Editing an antibody Fv against a Pseudofrankia CATRA-associated protein

The target is the CATRA-Associated Small Protein domain-containing protein from Pseudofrankia.

Target sequence: MPIDGELRREALEVLAEIASWEAGATRWDEVAALLDAMAEAEAADDPEALDAATAELEALSPWRAKEAGTTPKTPPPDPVRERLNETKHQITGRDDEATGSKDPL

Starting Fv, with heavy (HC) and light (LC) chains each numbered sequentially: VH: EVQLQQSGPELVKPGASVKMSCKASGYTFTDYESHWVKQKPGQGLEWIGYINSEKDKIKYNEKFKGKATLTSDKSSSTAYMELSSLTSEDSAVYYCARGFPMDYWGQGTLVTVSA VL: DIVMTQSPATLSVTPGDRVSLSCRASQSLYSFLHWYRQKSHESPRLLIKYVKLLASGIPSRFSGSGSGSDFTLSINSVEPEDVGVYYCQNSKDNTSTFGSGTKLEIK

Predicted structure:
């Protein structure tokens, strides 16, 4: 029932890949919607929704879902980069982040 | 350019099986799920399931487990659906569609189950 | 088991009217909500993806809104070619459920 470590790793892998994508503005809107869905799934501890968001983001890969050549392609725009960072933080913060110093003893 | 071409109409007897096809062109077949959707005359859309041949992943609507069997042939870029133990409730148009969301649809295959 | 409820079942309008079609889900869908139109004797066509994003080639008179479990498709000025049945679809859990449909007619 809860999200497990494998699902989190798969989500983090697609998030890392998206940072290197180039795509048109319409594609980035789709990515943003799915990043919002991924963040909501993580917050709700919803494994099926997290898996769905990960799979649908993978399907938007520039190598799978090619865009018409009329739209200029860019790296992730600021709103998408912010979502990538926020969602990554949520996933890693849930697993292993303590809000304190990591001083060695 | 993206096209999903479905096999022709089928007239079959109760208790028999039917296998229909959906041939993909204009895209890399293994990059997308192929979905199947049922529509009885004058009624709404009912999702049957999908197959993703690259990941060897198949998902069924629980209602259609034991009724529908999804397969594919990567070399011909073709998805198949077999319906078994046919009854009049299986008389419908059956669509194939690409991906979530379903951005491209086949033209439909009419199945008529008649004694 | 996600239940999708569409209302109204039928909507009769005059060209130029602004209309809204409702879709409600039995649980939160986040952004996993899409809209299709099926014209008579045709396959369904994707209109709106992820609640509010227009699909390719869809006119700007169509828009989507909503969140959680309540969603709306709007047409700000209905045209005669908009006649058909409109379906919402959830894809949240790698499975899918369609709503029952709203039939849009011209008076």
């Amino acid at each position: 029932m809860p999200i497990d470590g494998e699902l989190r790793r798969e989500a983090l892998e697609v998030l890392a890949e998206i940072a290197s994508w180039e795509a048109g503005a319409t594609r980035w809107d789709e990515v943003a919607a799915l990043l919002d869905a991924m963040a909501e799934a993580e917050a709700a501890d919803d494994p099926e929704a997290l898996d769905a968001a990960t799979a649908e983001l993978e399907a938007l890969s520039p190598w799978r879902a090619k865009e018409a050549g009329t739209t200029p392609k860019t790296p992730p725009p600021d709103p998408v980069r912010e979502r990538l960072n926020e969602t990554k933080h949520q996933i890693t913060g849930r697993d292993d982040e303590a809000t304190g110093s990591k001083d060695p003893l | 350019e993206v096209q999903l071409q479905q096999s022709g109409p089928e007239l079959v007897k109760p208790g028999a099986s039917v296998k229909m096809s959906c041939k993909a062109s204009g895209y890399t077949f293994t990059d997308y799920e192929s979905h199947w959707v049922k529509q009885k005359p004058g009624q709404g859309l009912e999702w049957i399931g999908y197959i993703n041949s690259e990941k060897d992943k198949i998902k069924y609507n629980e209602k259609f487990k034991g009724k529908a069997t999804l397969t594919s042939d990567k070399s011909s870029s073709t998805a198949y659906m077999e319906l078994s133990s046919l009854t009049s409730e299986d008389s419908a148009v059956y669509y194939c569609a690409r991906g979530f969301p379903m951005d491209y649809w086949g033209q439909g295959t009419l199945v008529t189950v008649s004694a | 088991d996600i239940v999708m409820t569409q209302s109204p079942a039928t909507l009769s309008v005059t060209p130029g009217d602004r209309v809204s079609l409702s879709c409600r889900a039995s649980q939160s869908l986040y952004s996993f909500l899409h809209w299709y139109r099926q014209k008579s004797h045709e396959s369904p066509r994707l209109l709106i993806k992820y609640v509010k994003l227009l699909a390719s080639g869809i006119p700007s008179r169509f828009s989507g809104s909503g969140s959680g479990s309540d969603f709306t498709l709007s047409i700000n000025s209905v045209e005669p070619e908009d006649v058909g049945v409109y379906y919402c679809q959830n894809s949240k859990d790698n499975t899918s459920t369609f709503g029952s449909g709203t039939k849009l007619e011209i008076k």

Every structure and binding verdict here comes from prediction, not measurement.

Between the starting design and a variant carrying HC E54F and LC F32V, the better predicted binder is the variant. HC Glu54 in CDR-H2 has no steady partner, whereas Phe54 lies against target Arg64, and an aromatic ring is good company for arginine. In CDR-L1, LC Phe32 covers target Ala37, Ala52, Ala53 and Glu56, while valine only grazes Ala37. The new ring plausibly outweighs the lost one, though neither edit is tested alone. This variant becomes the parent.

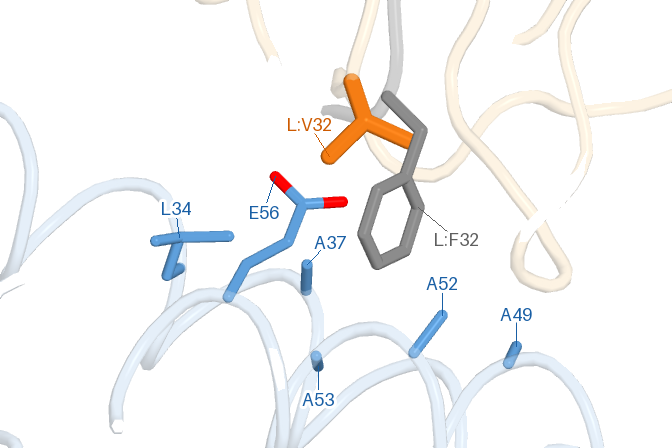
LC F32V near target Ala37, Ala52, Ala53 and Glu56, with the old side chain gray, the new one orange and target residues blue. Dashes in these pictures mark polar contacts in a single prediction; a bond that most other predictions lack is treated as absent in the text.

If HC Y32F is made along with LC Y50K, L53Y and D93P, binding is expected to be far poorer. No reliable pose emerges, so we can only see what is put at risk. In the parent's CDR-L2, LC Tyr50 rests on target Glu30, Ala33 and Leu34 and hydrogen-bonds to Glu56, while LC Leu53 meets target Asp29 and Glu30. HC Tyr32 touches target Ala65, and LC Asp93 bonds to the backbone of target Ala49. The parent stays.

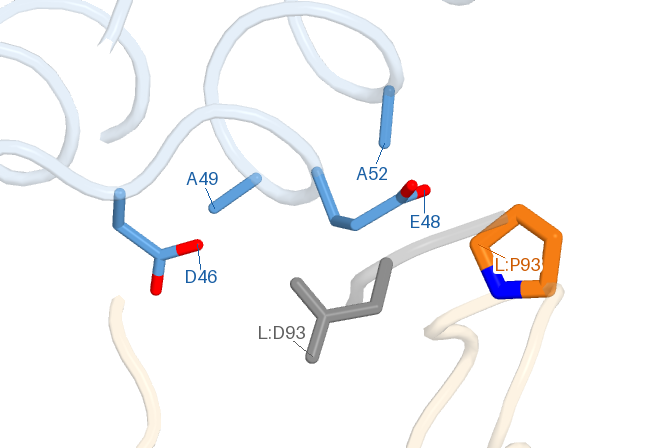
LC D93P laid onto the parent's pose, beside target Asp46, Glu48, Ala49 and Ala52.

After HC D31E and Y32R with LC Y30K and D93R, the Fv is predicted to hold the target far more loosely than the parent does. Its placement is uncertain. Added positive charge might seem to suit this acidic surface, but LC Tyr30 spreads over target Ala37, Glu40, Ala41 and Ala49 and hydrogen-bonds to Asp46, a role lysine would struggle to fill. The HC edits also alter residues touching target Arg64 and Ala65. None is kept.

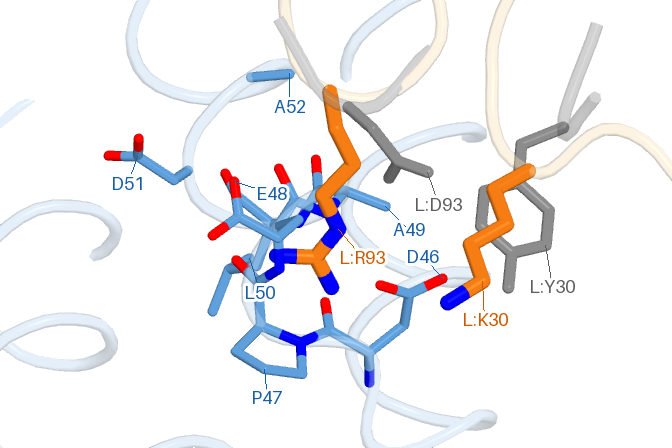
LC Y30K and D93R laid onto the parent's pose, along target Asp46 through Ala52.

LC V32L, Y50K, S91Y and D93E together give what is computed to be a much worse binder. The complex cannot be placed with confidence. In the parent, LC Tyr50 and Ser91 both hydrogen-bond to target Glu56, so replacing them together may leave that carboxylate poorly satisfied. The other edits could contribute too, and all are dropped.

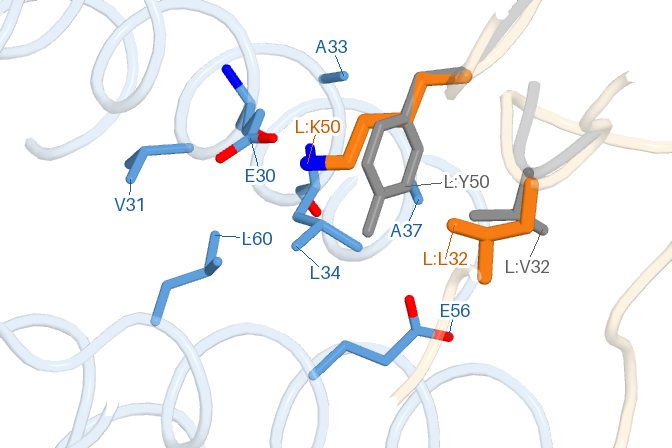
LC Y50K and V32L laid onto the parent's pose, near target Glu30, Leu34, Ala37 and Glu56.

Following HC N52D and LC D93S, predicted affinity increases relative to the parent. HC Asn52 makes no lasting contact, but aspartate, at nearly the same size, forms a salt bridge with target Arg64. In CDR-L3, LC Asp93 sits uncomfortably near the like charge of target Asp46. Serine removes that charge, gives up the backbone bond to target Ala49 and just brushes Glu48 and Ala52. Both edits make electrostatic sense, and I cannot divide the credit. Elsewhere, HC Asp31 gains a salt bridge to target Lys66 and HC Lys57 loses one to target Asp51. This is the new parent.

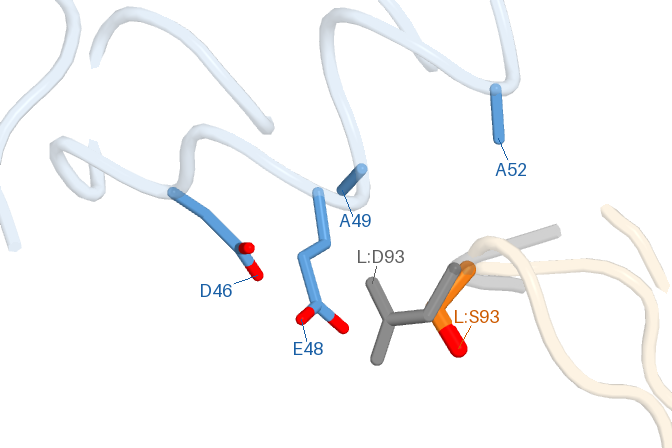
LC D93S beside target Asp46, Glu48, Ala49 and Ala52.

Combining HC T30E and D52Q with LC V32I and Y50Q is a large predicted loss for binding. There is no trustworthy pose to inspect. Glutamine cannot reproduce the salt bridge from HC Asp52 to target Arg64, nor the flat face that LC Tyr50 offers target Glu30, Ala33 and Leu34. Either might matter, and the parent stands.

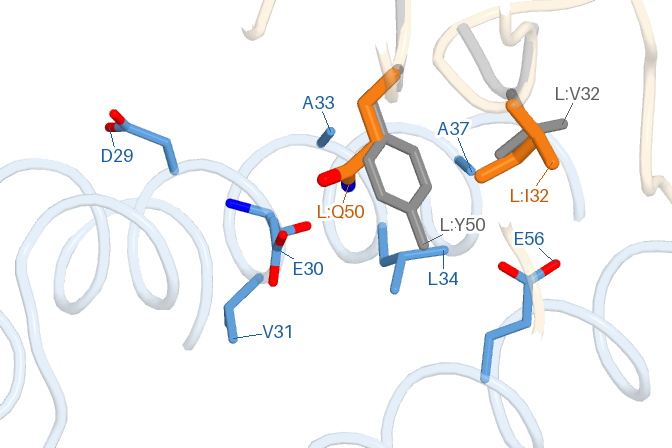
LC Y50Q and V32I laid onto the parent's pose, near target Glu30, Ala33, Leu34 and Glu56.

Of the parent and a variant with HC P101T and LC S31V, V32F and T95P, the variant is the better modelled binder. LC Val32 only skims target Leu34 and Ala37, whereas the restored phenylalanine packs against both and reaches Ala49, Ala52, Ala53 and Glu56. Small alanines on neighbouring helices leave room for a large nonpolar ring. LC Val31 settles on target Ala33, replacing serine's faint touch on target Glu40.

HC position 101 and LC position 95 make no steady contact before or after, so any effect is presumably through loop shape. HC Glu33 also gains a salt bridge to target Arg64, while LC Ser91 loses its bond to target Glu56. No single edit is isolated, and all four pass into the new parent.

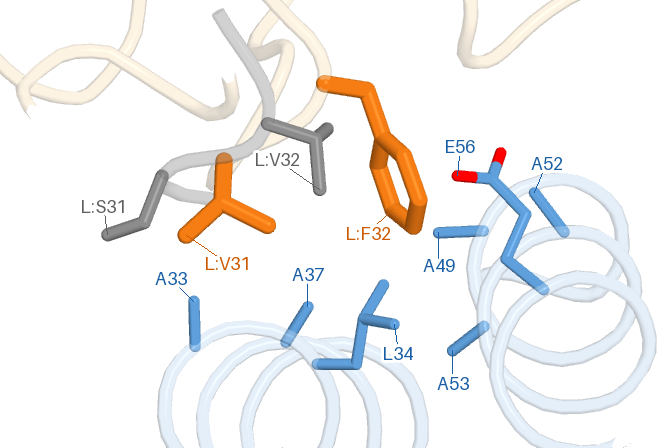
LC V32F and S31V among target Ala33, Leu34, Ala37, Ala49, Ala52, Ala53 and Glu56.

If LC F32I and Y50M are made, binding is predicted to be far poorer. No dependable pose results. Both replacements are hydrophobic, but they remove rings that meet target Leu34, and methionine lacks the hydroxyl that tyrosine can offer target Glu56. Hydrophobicity alone seems insufficient, and the parent is retained.

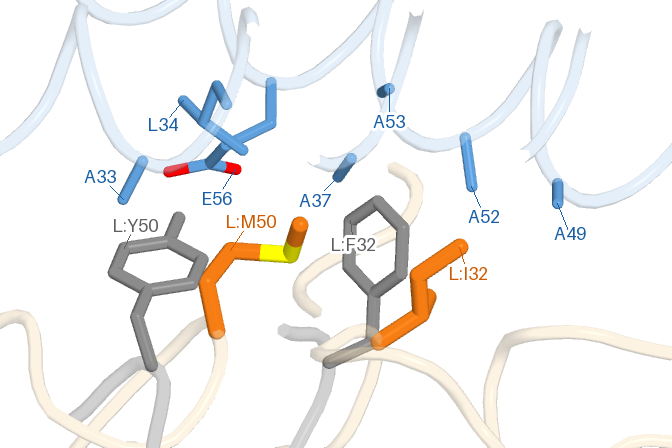
LC F32I and Y50M near target Leu34, Ala37, Ala53 and Glu56.

After HC Y32S and F54L with LC F32Y and S93G, the modelled grip on the target is far looser than the parent's. The contacts hardly explain it. HC Ser32 and Leu54 still meet target Arg64, and LC Gly93 still grazes target Glu48. LC Tyr32 keeps most of the ring's packing and adds hydrogen bonds to the backbone of target Ala49 and Ala53, while HC Glu33 loses its salt bridge. Burying a hydroxyl may cost more than those bonds repay, but that is a guess. The edits are discarded.

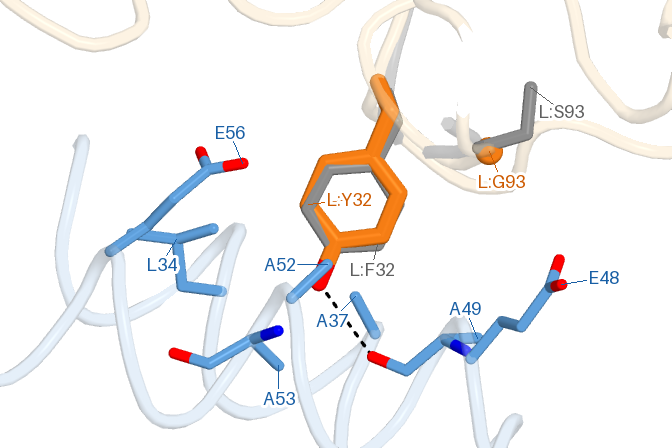
LC F32Y and S93G near target Ala37, Glu48, Ala49 and Ala53.

HC F100V with LC F32I reads, in prediction, as a much worse binder. HC Phe100 in CDR-H3 spans target Ala55, Glu56 and Ala59, but valine reaches only Glu56. LC Ile32 keeps only target Ala37 from the broad patch under phenylalanine. Packing thins at both sites, so either could be responsible, and the parent stays.

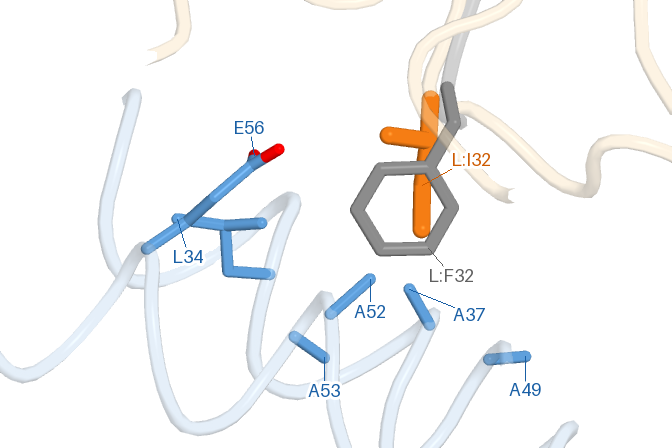
LC F32I facing target Leu34, Ala37, Ala49, Ala52, Ala53 and Glu56.

Following LC S93H and N94Y, computed affinity falls far below the parent's. LC His93 actually adds packing and a hydrogen bond to target Glu48, while LC Tyr94 loses asparagine's light touch on that residue. Farther off, salt bridges from HC Glu33 to target Arg64 and HC Lys59 to target Asp51 disappear. Extra bulk in CDR-L3 may shift how the Fv sits, but the local contacts do not account for the drop. Neither edit is kept.

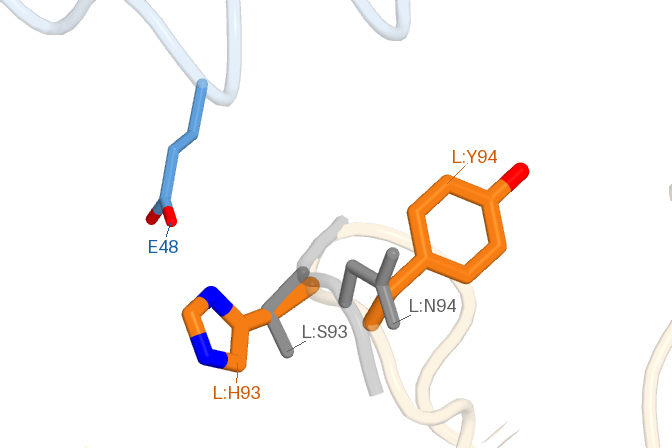
LC S93H and N94Y beside target Glu48.

HC F100M with LC S91R is predicted to be about neutral for binding. Methionine retains only the contact with target Glu56, and LC Arg91, like serine, merely skims target Ala52 and Glu56. The HC Glu33 and Lys59 bridges vanish here too, so their loss is unlikely by itself to explain the preceding drop. Reduced packing at HC position 100 also looks tolerable, which casts suspicion on LC F32I in its pairing with HC F100V. The parent is unchanged.

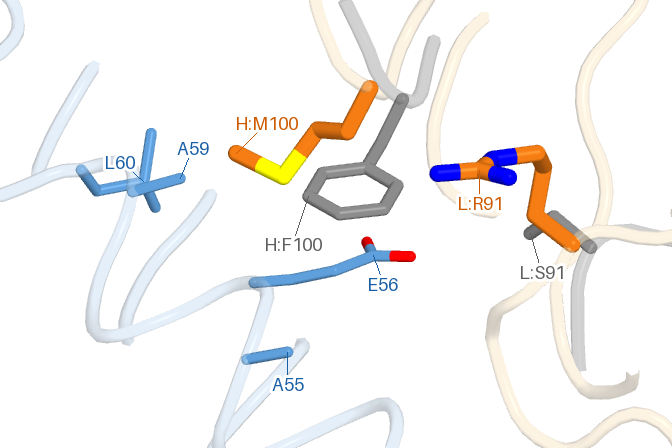
HC F100M and LC S91R with target Ala55, Glu56, Ala59 and Leu60.

Between the parent and a variant with HC F100L and LC F32I, the parent is by far the better predicted binder and is kept. Leucine preserves packing on target Ala55 and Glu56, more than methionine does, yet LC Ile32 again reaches only target Ala37. The missing LC ring is the likelier cause.

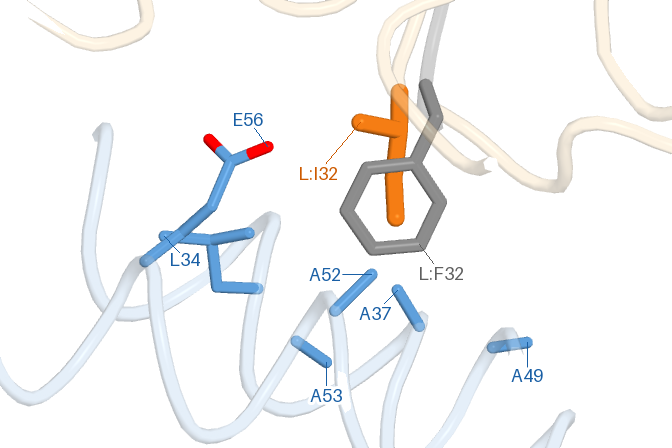
LC F32I near target Leu34, Ala37, Ala52 and Ala53.

If HC F54L and LC F32I are made together, binding is expected to be much poorer. HC Leu54 still lies against target Arg64. LC Ile32 touches target Ala33, Leu34 and Ala37 but leaves the helix bearing Ala49 through Glu56, and LC Tyr30 loses its hydrogen bond to target Asp46. A short, branched side chain apparently cannot span both helices. The parent stands.

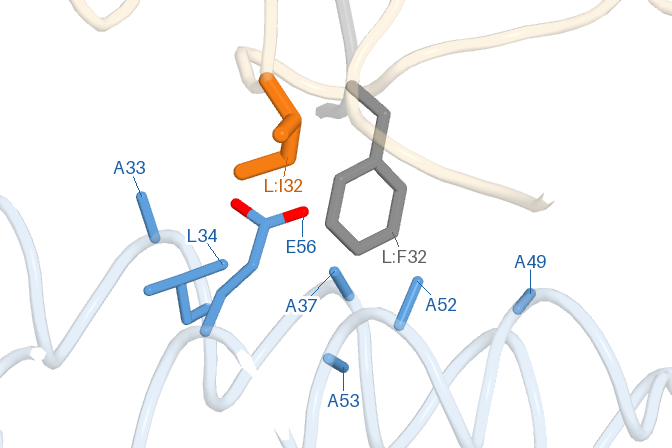
LC F32I with target Ala33, Leu34, Ala37, Ala49 and Glu56.

After HC F54L and F100Y, the Fv is predicted to hold the target about as tightly as the parent does. Leucine maintains contact with target Arg64, and tyrosine covers target Ala55, Glu56 and Ala59 just as phenylalanine does. Unless these edits offset each other, HC F54L is mild, which again points to LC F32I in the previous variant. Neither is adopted.

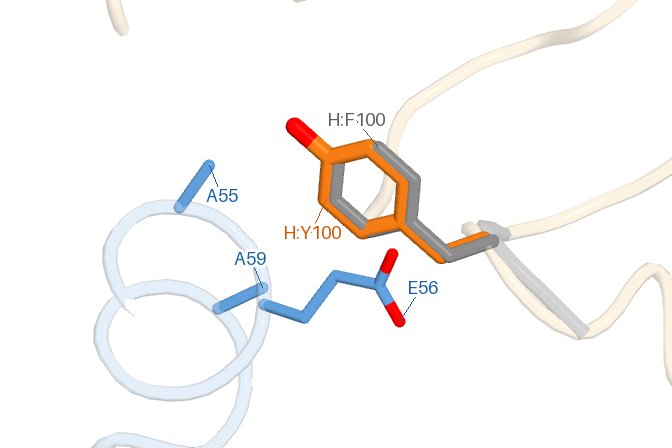
HC F100Y against target Ala55, Glu56 and Ala59.

HC F100Y with LC K92R is computed to be roughly binding-neutral. LC Lys92 forms a salt bridge with target Asp46 and leans on Ala49. Arginine bridges to both target Asp46 and Glu48 but gives up that packing. HC Tyr100 keeps target Glu56 and Ala59 while losing Ala55. The exchanges seem to balance, and the parent remains.

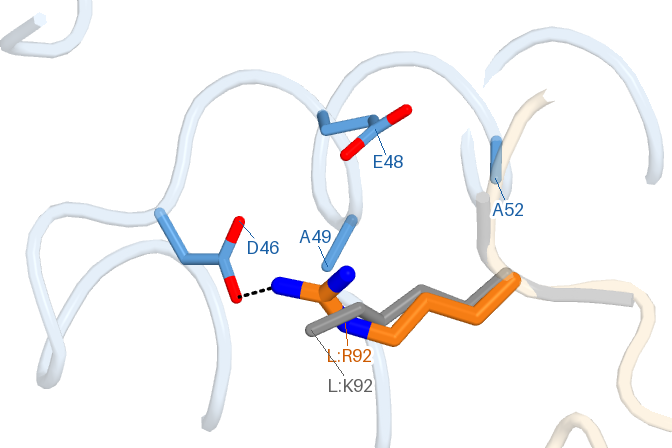
LC K92R beside target Asp46, Glu48, Ala49 and Ala52.

The best design overall carries HC N52D, E54F and P101T with LC S31V, D93S and T95P, and has the original phenylalanine back at LC position 32. It is predicted to bind far better than the start, with a confidently modelled interface.

Final sequence: VH: EVQLQQSGPELVKPGASVKMSCKASGYTFTDYESHWVKQKPGQGLEWIGYIDSFKDKIKYNEKFKGKATLTSDKSSSTAYMELSSLTSEDSAVYYCARGFTMDYWGQGTLVTVSA VL: DIVMTQSPATLSVTPGDRVSLSCRASQSLYVFLHWYRQKSHESPRLLIKYVKLLASGIPSRFSGSGSGSDFTLSINSVEPEDVGVYYCQNSKSNPSTFGSGTKLEIK

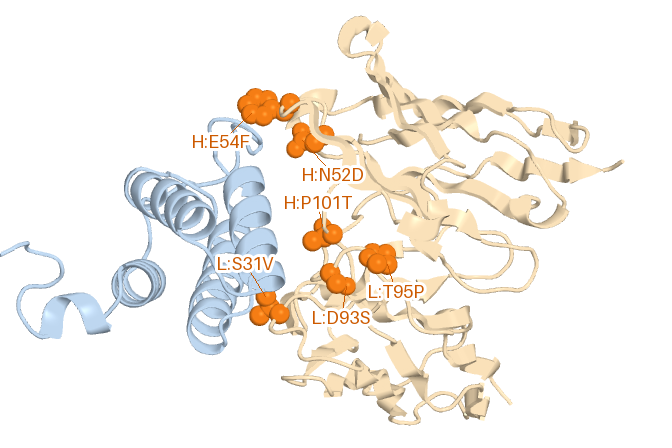
The whole final complex, with the target pale blue, the binder pale orange and side chains that differ from the start as orange spheres.

The predictions favor aromatic rings across this target's alanine-rich helices, with matching charges around them. LC Phe32 spans the helices, flanked by LC Tyr30 and Tyr50, which combine packing with hydrogen bonds to target Asp46 and Glu56 respectively. Target Arg64 is best served by acidic and nonpolar neighbours, notably HC Asp52 and Phe54, though leucine appears acceptable at the latter. HC position 100 accommodates phenylalanine, tyrosine or methionine. Facing target Asp46 and Glu48, the favored arrangement is lysine or arginine at LC position 92 and a small, neutral serine at 93.

The clearest thing to avoid is isoleucine at LC position 32. Valine there does appear in an improved variant, but only arriving alongside HC E54F. Replacing LC Tyr30 or Tyr50, or enlarging LC positions 93 and 94 together, also accompanies large predicted losses, although always in combined edits. An extra hydrogen bond or salt bridge is not, by itself, enough to expect tighter binding.